# Designing a minibinder against a Planctomycetota PilZ domain protein

The target was a PilZ domain-containing protein from a Planctomycetota bacterium.

Target sequence: MPRNNPETGEPQMAQNQERRRHPRTSIQDLPITLDGDTPLRVRDLSQSGACFFSETPLRMMTHVRFSFDFPLPDGSNAHAEGEGVVVRCERISPALGHYEVALFFQDLYPGSDRAIRDYLEAVA

Starting binder: PSEEERRRAVRRRFDEFRRLLLEHFGIEVRPEALDEAFEEPIFRSLDDAERFFDDVFRRLDRRIAALQ

Predicted complex (target, then binder):
């Protein structure tokens, strides 16, 4: 029972292993830009991928260029840029943006790993 | 290699891609995604699929090595 822990019944070790590998952070007010187009609203972010909302479907098993401008606590921005692969695209309610898309960050510009890490640490 | 052999090889590369993303990055790719890519189509031919996985694995190897 993978998430049978309504009150605390599941072993802590399994949950810790999953979180330590690639924890996902729910994000508010972060845009992701794809191929230079209008920014899209991120749902969650990890070091290796993002889930975001789109009004139009993205095609599974395709590459897209992505970028972020991360606001940091000191008022500066950190930039991340790379190429990802679309690994999930599912239709959802039109009120939420019609589609939910998952992107794997396959190739990152230098410094982008650090920018993502710094942002995730700042919002945790 | 025959067309059948090429199809099997593409399936094996897709399965390995799924395994590596789950194991190294915690990202789940649905097993149906390859068939769906041929049906829409995203992959209009075996050549398209082979080019996609050649590029993906070349870059994935670098990203996994960078984790070391």

Every structure and binding outcome here was predicted by computation, and none was measured.

## Around target Met61, Phe104 and Asp107

The first substitution was phenylalanine 43 to leucine, at a binder loop residue that rested on target Met61. The variant and its parent sequence were predicted to bind about equally, so the parent stayed. Leu43 made no lasting target contact, and binder His24, Phe25 and Arg63 lost hydrogen bonds, suggesting that these interactions contributed little.

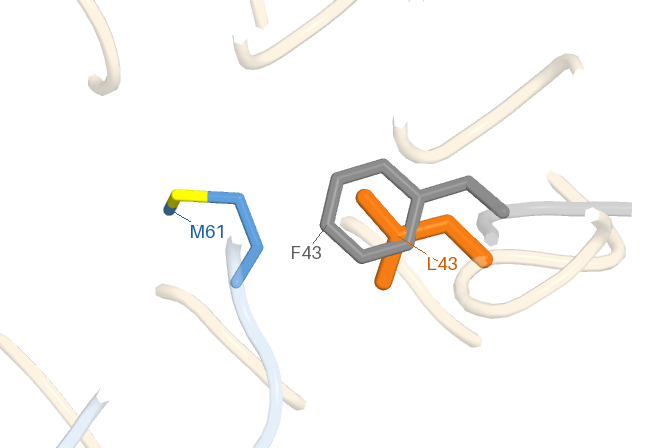
Phenylalanine 43 to leucine beside target Met61, with the old side chain gray, the new one orange and target residues blue. The close-ups each come from a single predicted structure, whose polar contacts are dashed; the discussion ignores those that don't recur across predictions.

Leucine 21 to tyrosine changed a residue in the binder's first helix that lay against target Phe104. With tyrosine, the binder was predicted to bind far less tightly, and leucine was kept. No reliable bound arrangement emerged, so the new contacts were unknown. A larger ring with a polar hydroxyl may not have fitted this hydrophobic spot.

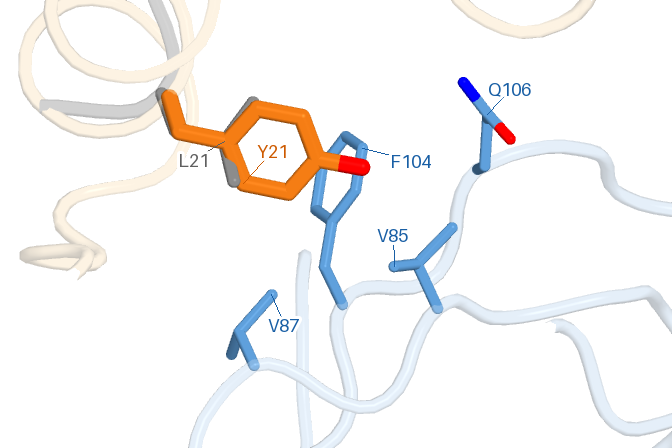
Leucine 21 to tyrosine, overlaid on the parent's pose, with target Val85, Val87, Phe104 and Gln106.

Phenylalanine 43 to valine again replaced the binder ring on target Met61. The substitution appeared neutral in the prediction and was not adopted. Like leucine, valine had no persistent target contact, reinforcing the inference that the ring was dispensable.

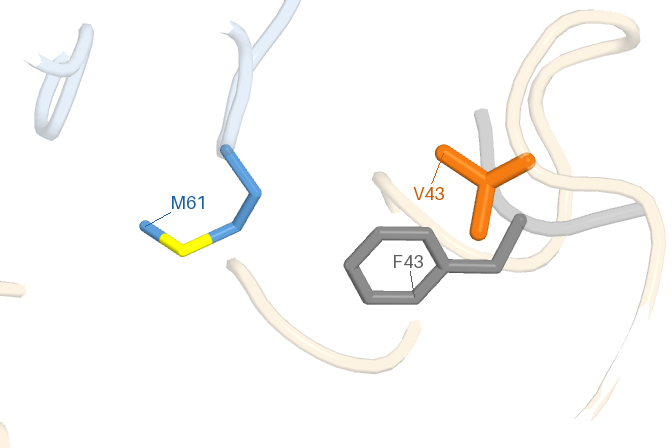
Phenylalanine 43 to valine beside target Met61.

Arginine 62 to glutamate reversed a charge in the binder's third helix, where arginine had no consistent target partner. Predicted binding matched that of the parent sequence, which was retained. Glutamate found no partner either, probably explaining the tolerance, although binder Arg63 lost its salt bridge to target Asp113.

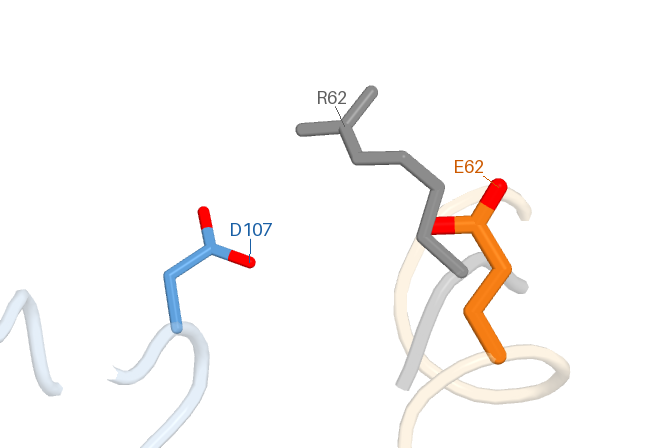
Arginine 62 to glutamate near target Asp107.

Leucine 21 to tryptophan revisited the binder's contact with target Phe104. With tryptophan, modelled binding was much weaker, and leucine stayed. Again, no bound pose could be trusted. Since tyrosine and tryptophan fared alike, bulk or ring shape seemed a likelier cause than tyrosine's hydroxyl alone.

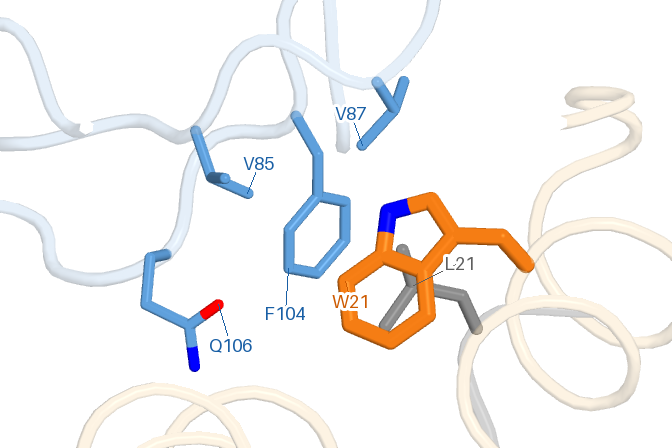
Leucine 21 to tryptophan with target Val85, Val87, Phe104 and Gln106.

## Near target Gln106, Arg59 and Arg19

Valine 56 to serine altered a residue in the binder's third helix that only grazed target Gln106. The substitution was predicted to boost binding, and this variant became the parent sequence. Ser56 formed a hydrogen bond with Gln106, so a small hydroxyl probably suited the polar amide better than valine's methyl groups did. The gain came despite binder His24 and Phe25 losing their backbone hydrogen bonds to target His22, and binder Phe43 leaving target Met61.

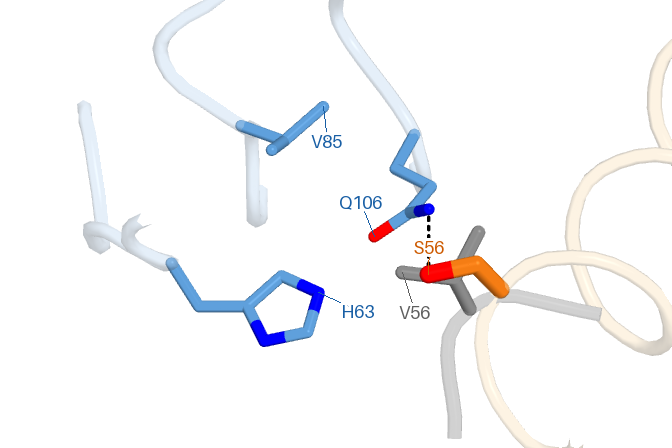
Valine 56 to serine with target His63, Val85 and Gln106.

Proline 41 to glycine changed a binder loop residue that by then only brushed target Arg59. Against the parent sequence, the variant was predicted to bind more tightly, and it was carried forward. Gly41 had no regular target contact, but binder Arg30 now lay against target Met60 and Arg88, and binder Phe43 returned to target Met61. The benefit was presumably indirect, with a more flexible loop letting other residues settle.

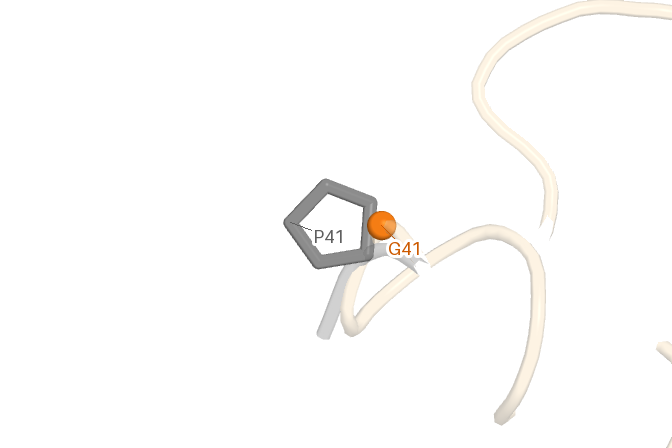
Proline 41 to glycine, with no target residue near enough to be drawn.

Histidine 24 to phenylalanine replaced a residue in the binder's first helix that made marginal contact with target Arg21. With phenylalanine, the binder was expected to bind about as tightly, so histidine remained. The new ring leaned on target Arg19, perhaps too exposed a contact to add much.

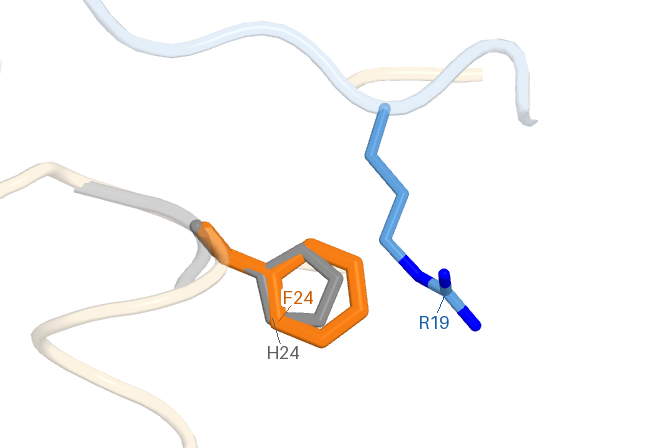
Histidine 24 to phenylalanine beside target Arg19.

## Across the target's strands

Arginine 59 to methionine changed a residue in the binder's third helix that formed salt bridges with target Glu83 and Asp107 and lay along target Gln106 and Asp107. The substitution was predicted to compromise binding severely and was dropped. Methionine touched target His63, Gln106 and Asp107, but could not pair with the acids. Losing those salt bridges was the likely cost, and new hydrogen bonds from binder Ser56 did not compensate. Binder Arg30 also left target Met60 and Arg88.

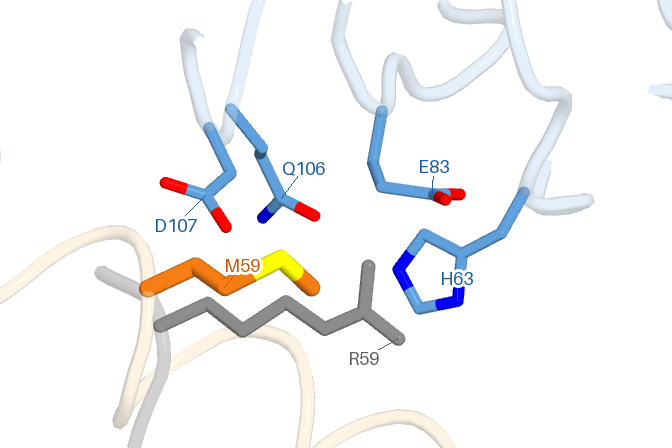
Arginine 59 to methionine with target His63, Glu83, Gln106 and Asp107.

Phenylalanine 52 to histidine, also in the binder's third helix, replaced a ring that spanned target Met61, His63 and Val85. The variant bound far more weakly than the parent sequence in the prediction and was set aside. His52 reached only Met61, and binder Phe14 and Arg30 lost their packing. The smaller, more polar ring probably covered this largely hydrophobic patch poorly.

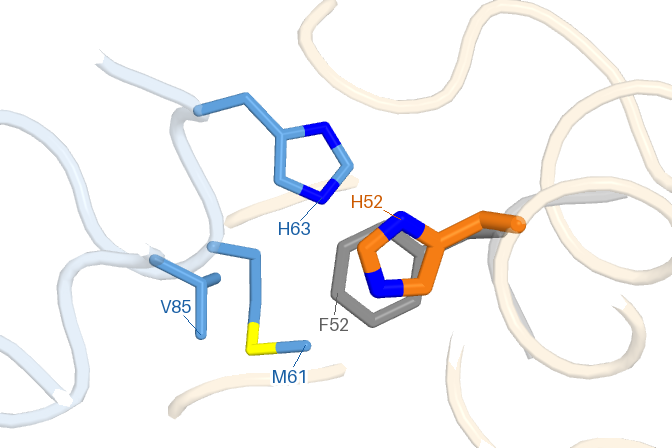
Phenylalanine 52 to histidine with target Met61, His63 and Val85.

Phenylalanine 25 to leucine changed a residue in the binder's first helix that sat against target His22, Ser48 and Phe104. With leucine, predicted binding fell sharply, so phenylalanine was kept. Leu25 still met Ser48 and Phe104 and gained a backbone hydrogen bond to Ser48, but no longer reached His22. Binder Arg30 and Ala33 also lost contacts. The site seemed to need the reach and flat face of an aromatic ring.

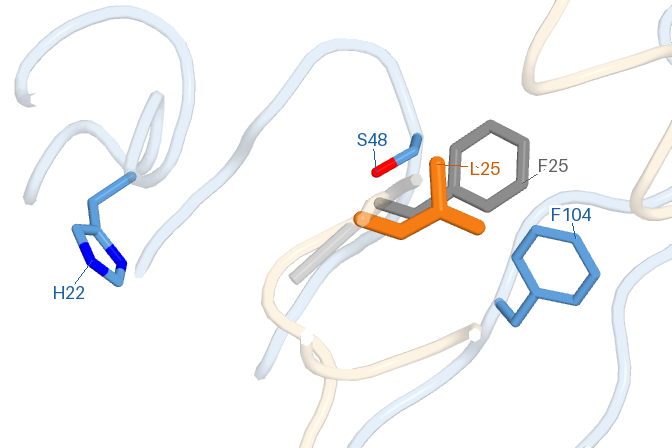
Phenylalanine 25 to leucine with target His22, Ser48 and Phe104.

Phenylalanine 17 to valine shortened a side chain in the same helix that had only slight contact with target Val85. The substitution appeared to weaken modelled binding and was not kept. Val17 had no stable target contact, and binder Arg30 and Ala33 came away from target Met60. So small a direct contact hardly explained the loss, and the ring may instead have supported the binder's own fold.

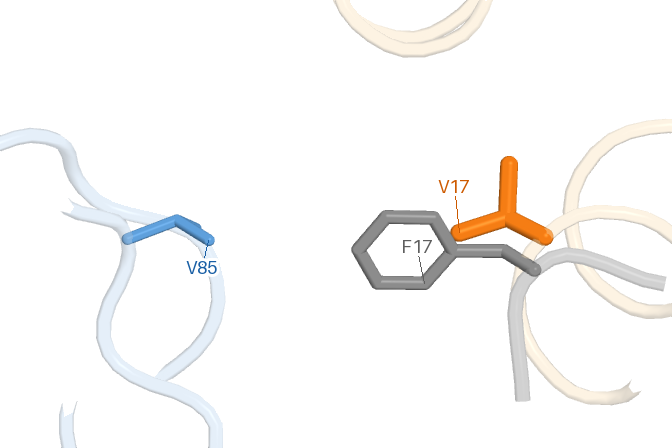
Phenylalanine 17 to valine near target Val85.

## The surface around target Met60

Arginine 30 to methionine changed a binder loop residue that lay on target Met60 and Arg88 and formed a salt bridge with target Glu90. Compared with the parent sequence, the variant was predicted to bind more tightly, and it became the new parent. Met30 packed against all three residues, and its backbone formed a hydrogen bond with the backbone of target Val87. An uncharged, flexible side chain may have suited Met60 and avoided repulsion from Arg88, outweighing the lost salt bridge.

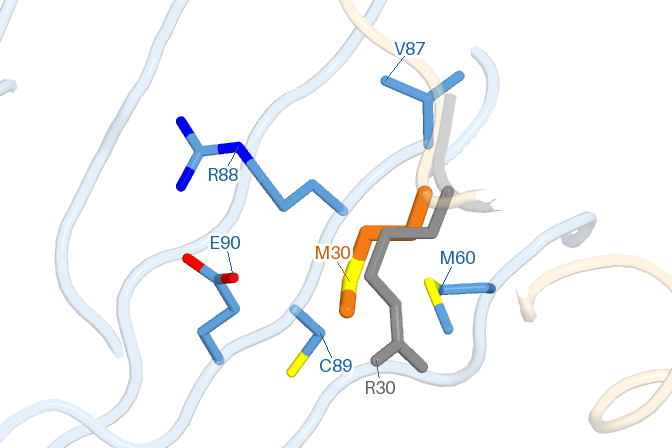
Arginine 30 to methionine with target Met60, Val87, Arg88, Cys89 and Glu90.

Glutamate 36 to arginine reversed a charge in the binder's second helix, at a residue that skimmed target Met60. With arginine, computed binding was essentially unchanged, and the parent sequence stood. Arg36 packed against Met60 but gained no charged partner, which may explain the indifference.

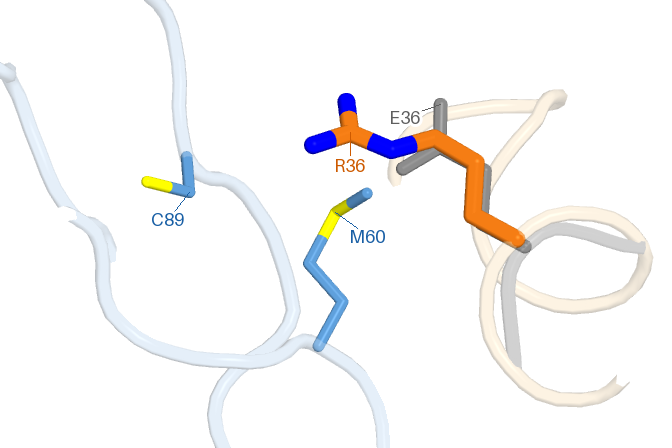
Glutamate 36 to arginine with target Met60 and Cys89.

Alanine 37 to valine enlarged the next binder residue, which sat against target Met61. The substitution was predicted to compromise binding, so alanine stayed. Val37 touched both target Met60 and Met61, but binder Met30 lost its backbone bond to target Val87 and its contacts with target Arg88 and Glu90. The branched side chain probably acted as a wedge, displacing the nearby loop.

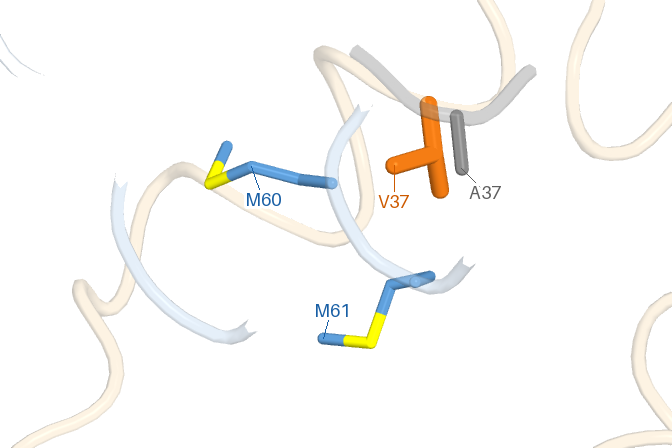
Alanine 37 to valine with target Met60 and Met61.

## Near target His63 and Arg59

Aspartate 55 to leucine replaced a residue in the binder's third helix that lightly touched target His63 and Gln106. The variant and the parent sequence were predicted to bind similarly, and aspartate was retained. Leu55 only brushed His63, while binder Leu67 picked up a contact with target Arg21. Position 55 seemed too peripheral for its chemistry to matter much.

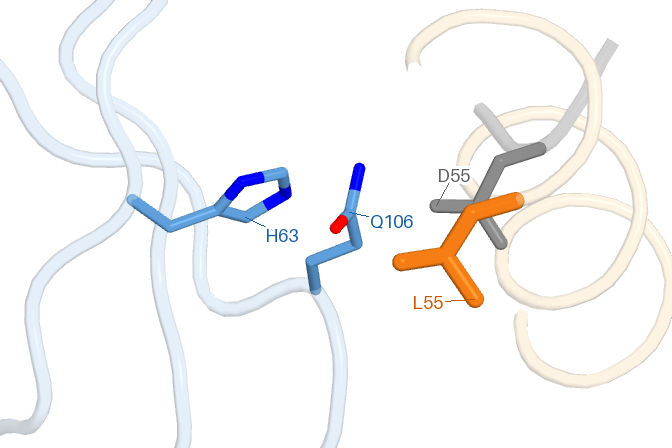
Aspartate 55 to leucine with target His63 and Gln106.

Glutamate 40 to glutamine removed a charge from the binder's second helix, where glutamate scarcely met target Arg59. With glutamine, the binder appeared to bind just as tightly in the prediction, so the parent sequence was unchanged. Gln40 lay against that arginine and made a backbone hydrogen bond to it. These added contacts did not explain the neutral result.

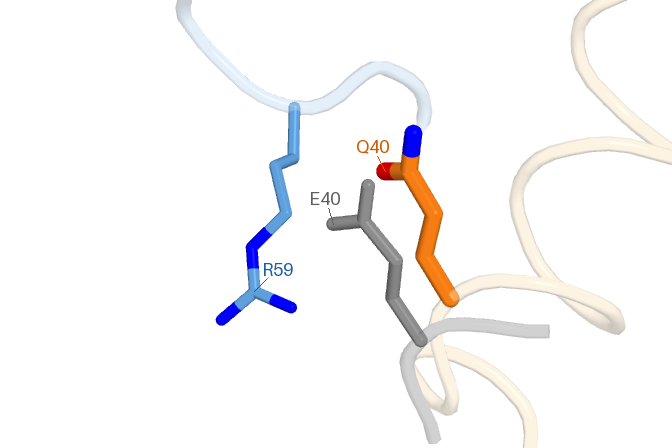
Glutamate 40 to glutamine beside target Arg59.

## Against target Val87 and Met61

Valine 29 to isoleucine lengthened a binder loop residue resting on target Val87. The substitution was predicted to reduce binding and was discarded. Ile29 kept that contact, and binder Ile27 and Glu40 gained packing, but binder Met30 lost touch with target Glu90. The extra carbon may have nudged a closely fitted loop out of position.

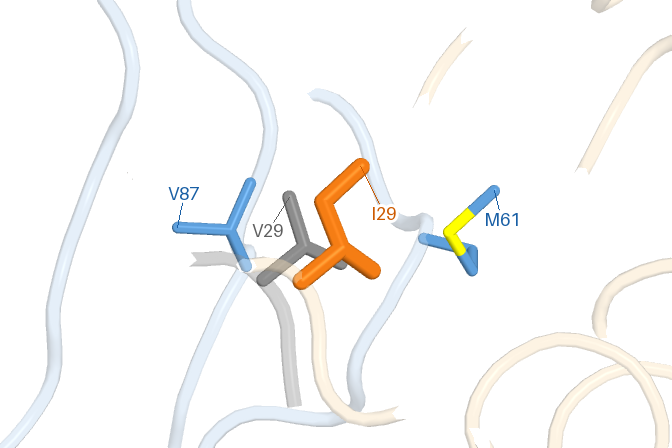
Valine 29 to isoleucine with target Met61 and Val87.

Phenylalanine 14 to tryptophan enlarged a ring in the binder's first helix that touched target Met61. Relative to the parent sequence, the variant was expected to bind more weakly, and phenylalanine remained. Trp14 still met Met61, but binder Phe53 no longer did, suggesting that the larger ring crowded its neighbours.

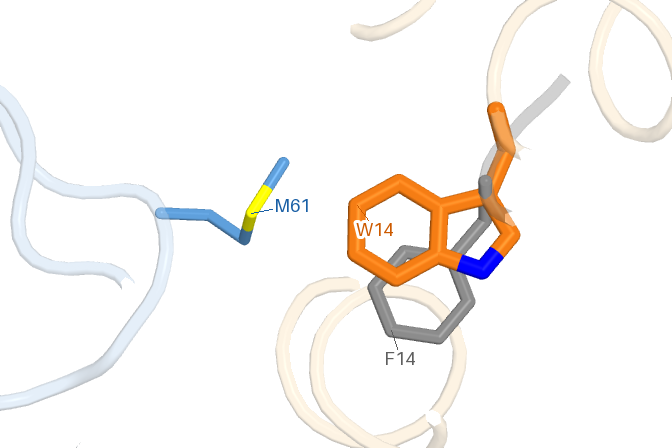
Phenylalanine 14 to tryptophan beside target Met61.

## The resulting design and the target's preferences

The best design combined valine 56 to serine, proline 41 to glycine and arginine 30 to methionine. It was predicted to bind far better than the starting binder, with a confidently modelled interface.

Final binder: PSEEERRRAVRRRFDEFRRLLLEHFGIEVMPEALDEAFEEGIFRSLDDAERFFDDSFRRLDRRIAALQ

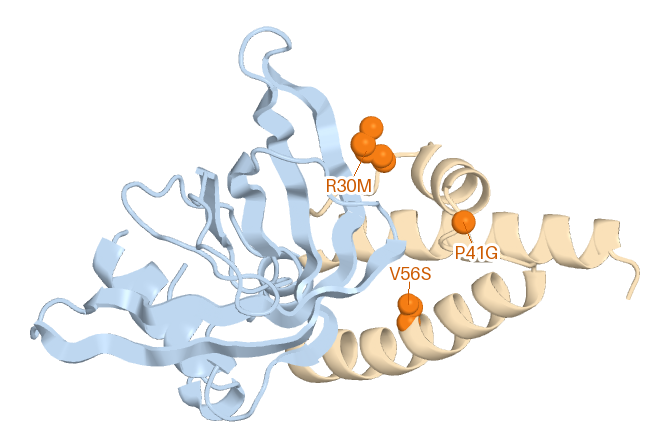
The whole final complex, with the target pale blue, the binder pale orange and the side chains that differ from the start as orange spheres.

The predictions favored a closely fitted hydrophobic surface over target Met61, Val85, Val87 and Phe104. On the binder, this meant phenylalanine at 52 across target Met61, His63 and Val85, and phenylalanine at 25 between target His22, Ser48 and Phe104. Binder Phe17 was also preferred over valine, possibly for structural support. Size mattered at binder Phe14, Leu21, Val29 and Ala37, where every larger replacement tried lowered predicted binding, most severely the aromatics at 21.

Beside this surface, the predictions favored binder Arg59 paired with target Glu83 and Asp107, and binder Ser56 hydrogen bonded to target Gln106. They also favored uncharged methionine at binder position 30, against target Met60 and Arg88, and flexible glycine at 41. Binder positions 24, 36, 40, 43, 55 and 62 tolerated the substitutions tried, without a predicted gain. The changes to avoid were removing the charge of binder Arg59, giving up phenylalanine at 17, 25 or 52, and adding bulk where the binder already fitted snugly.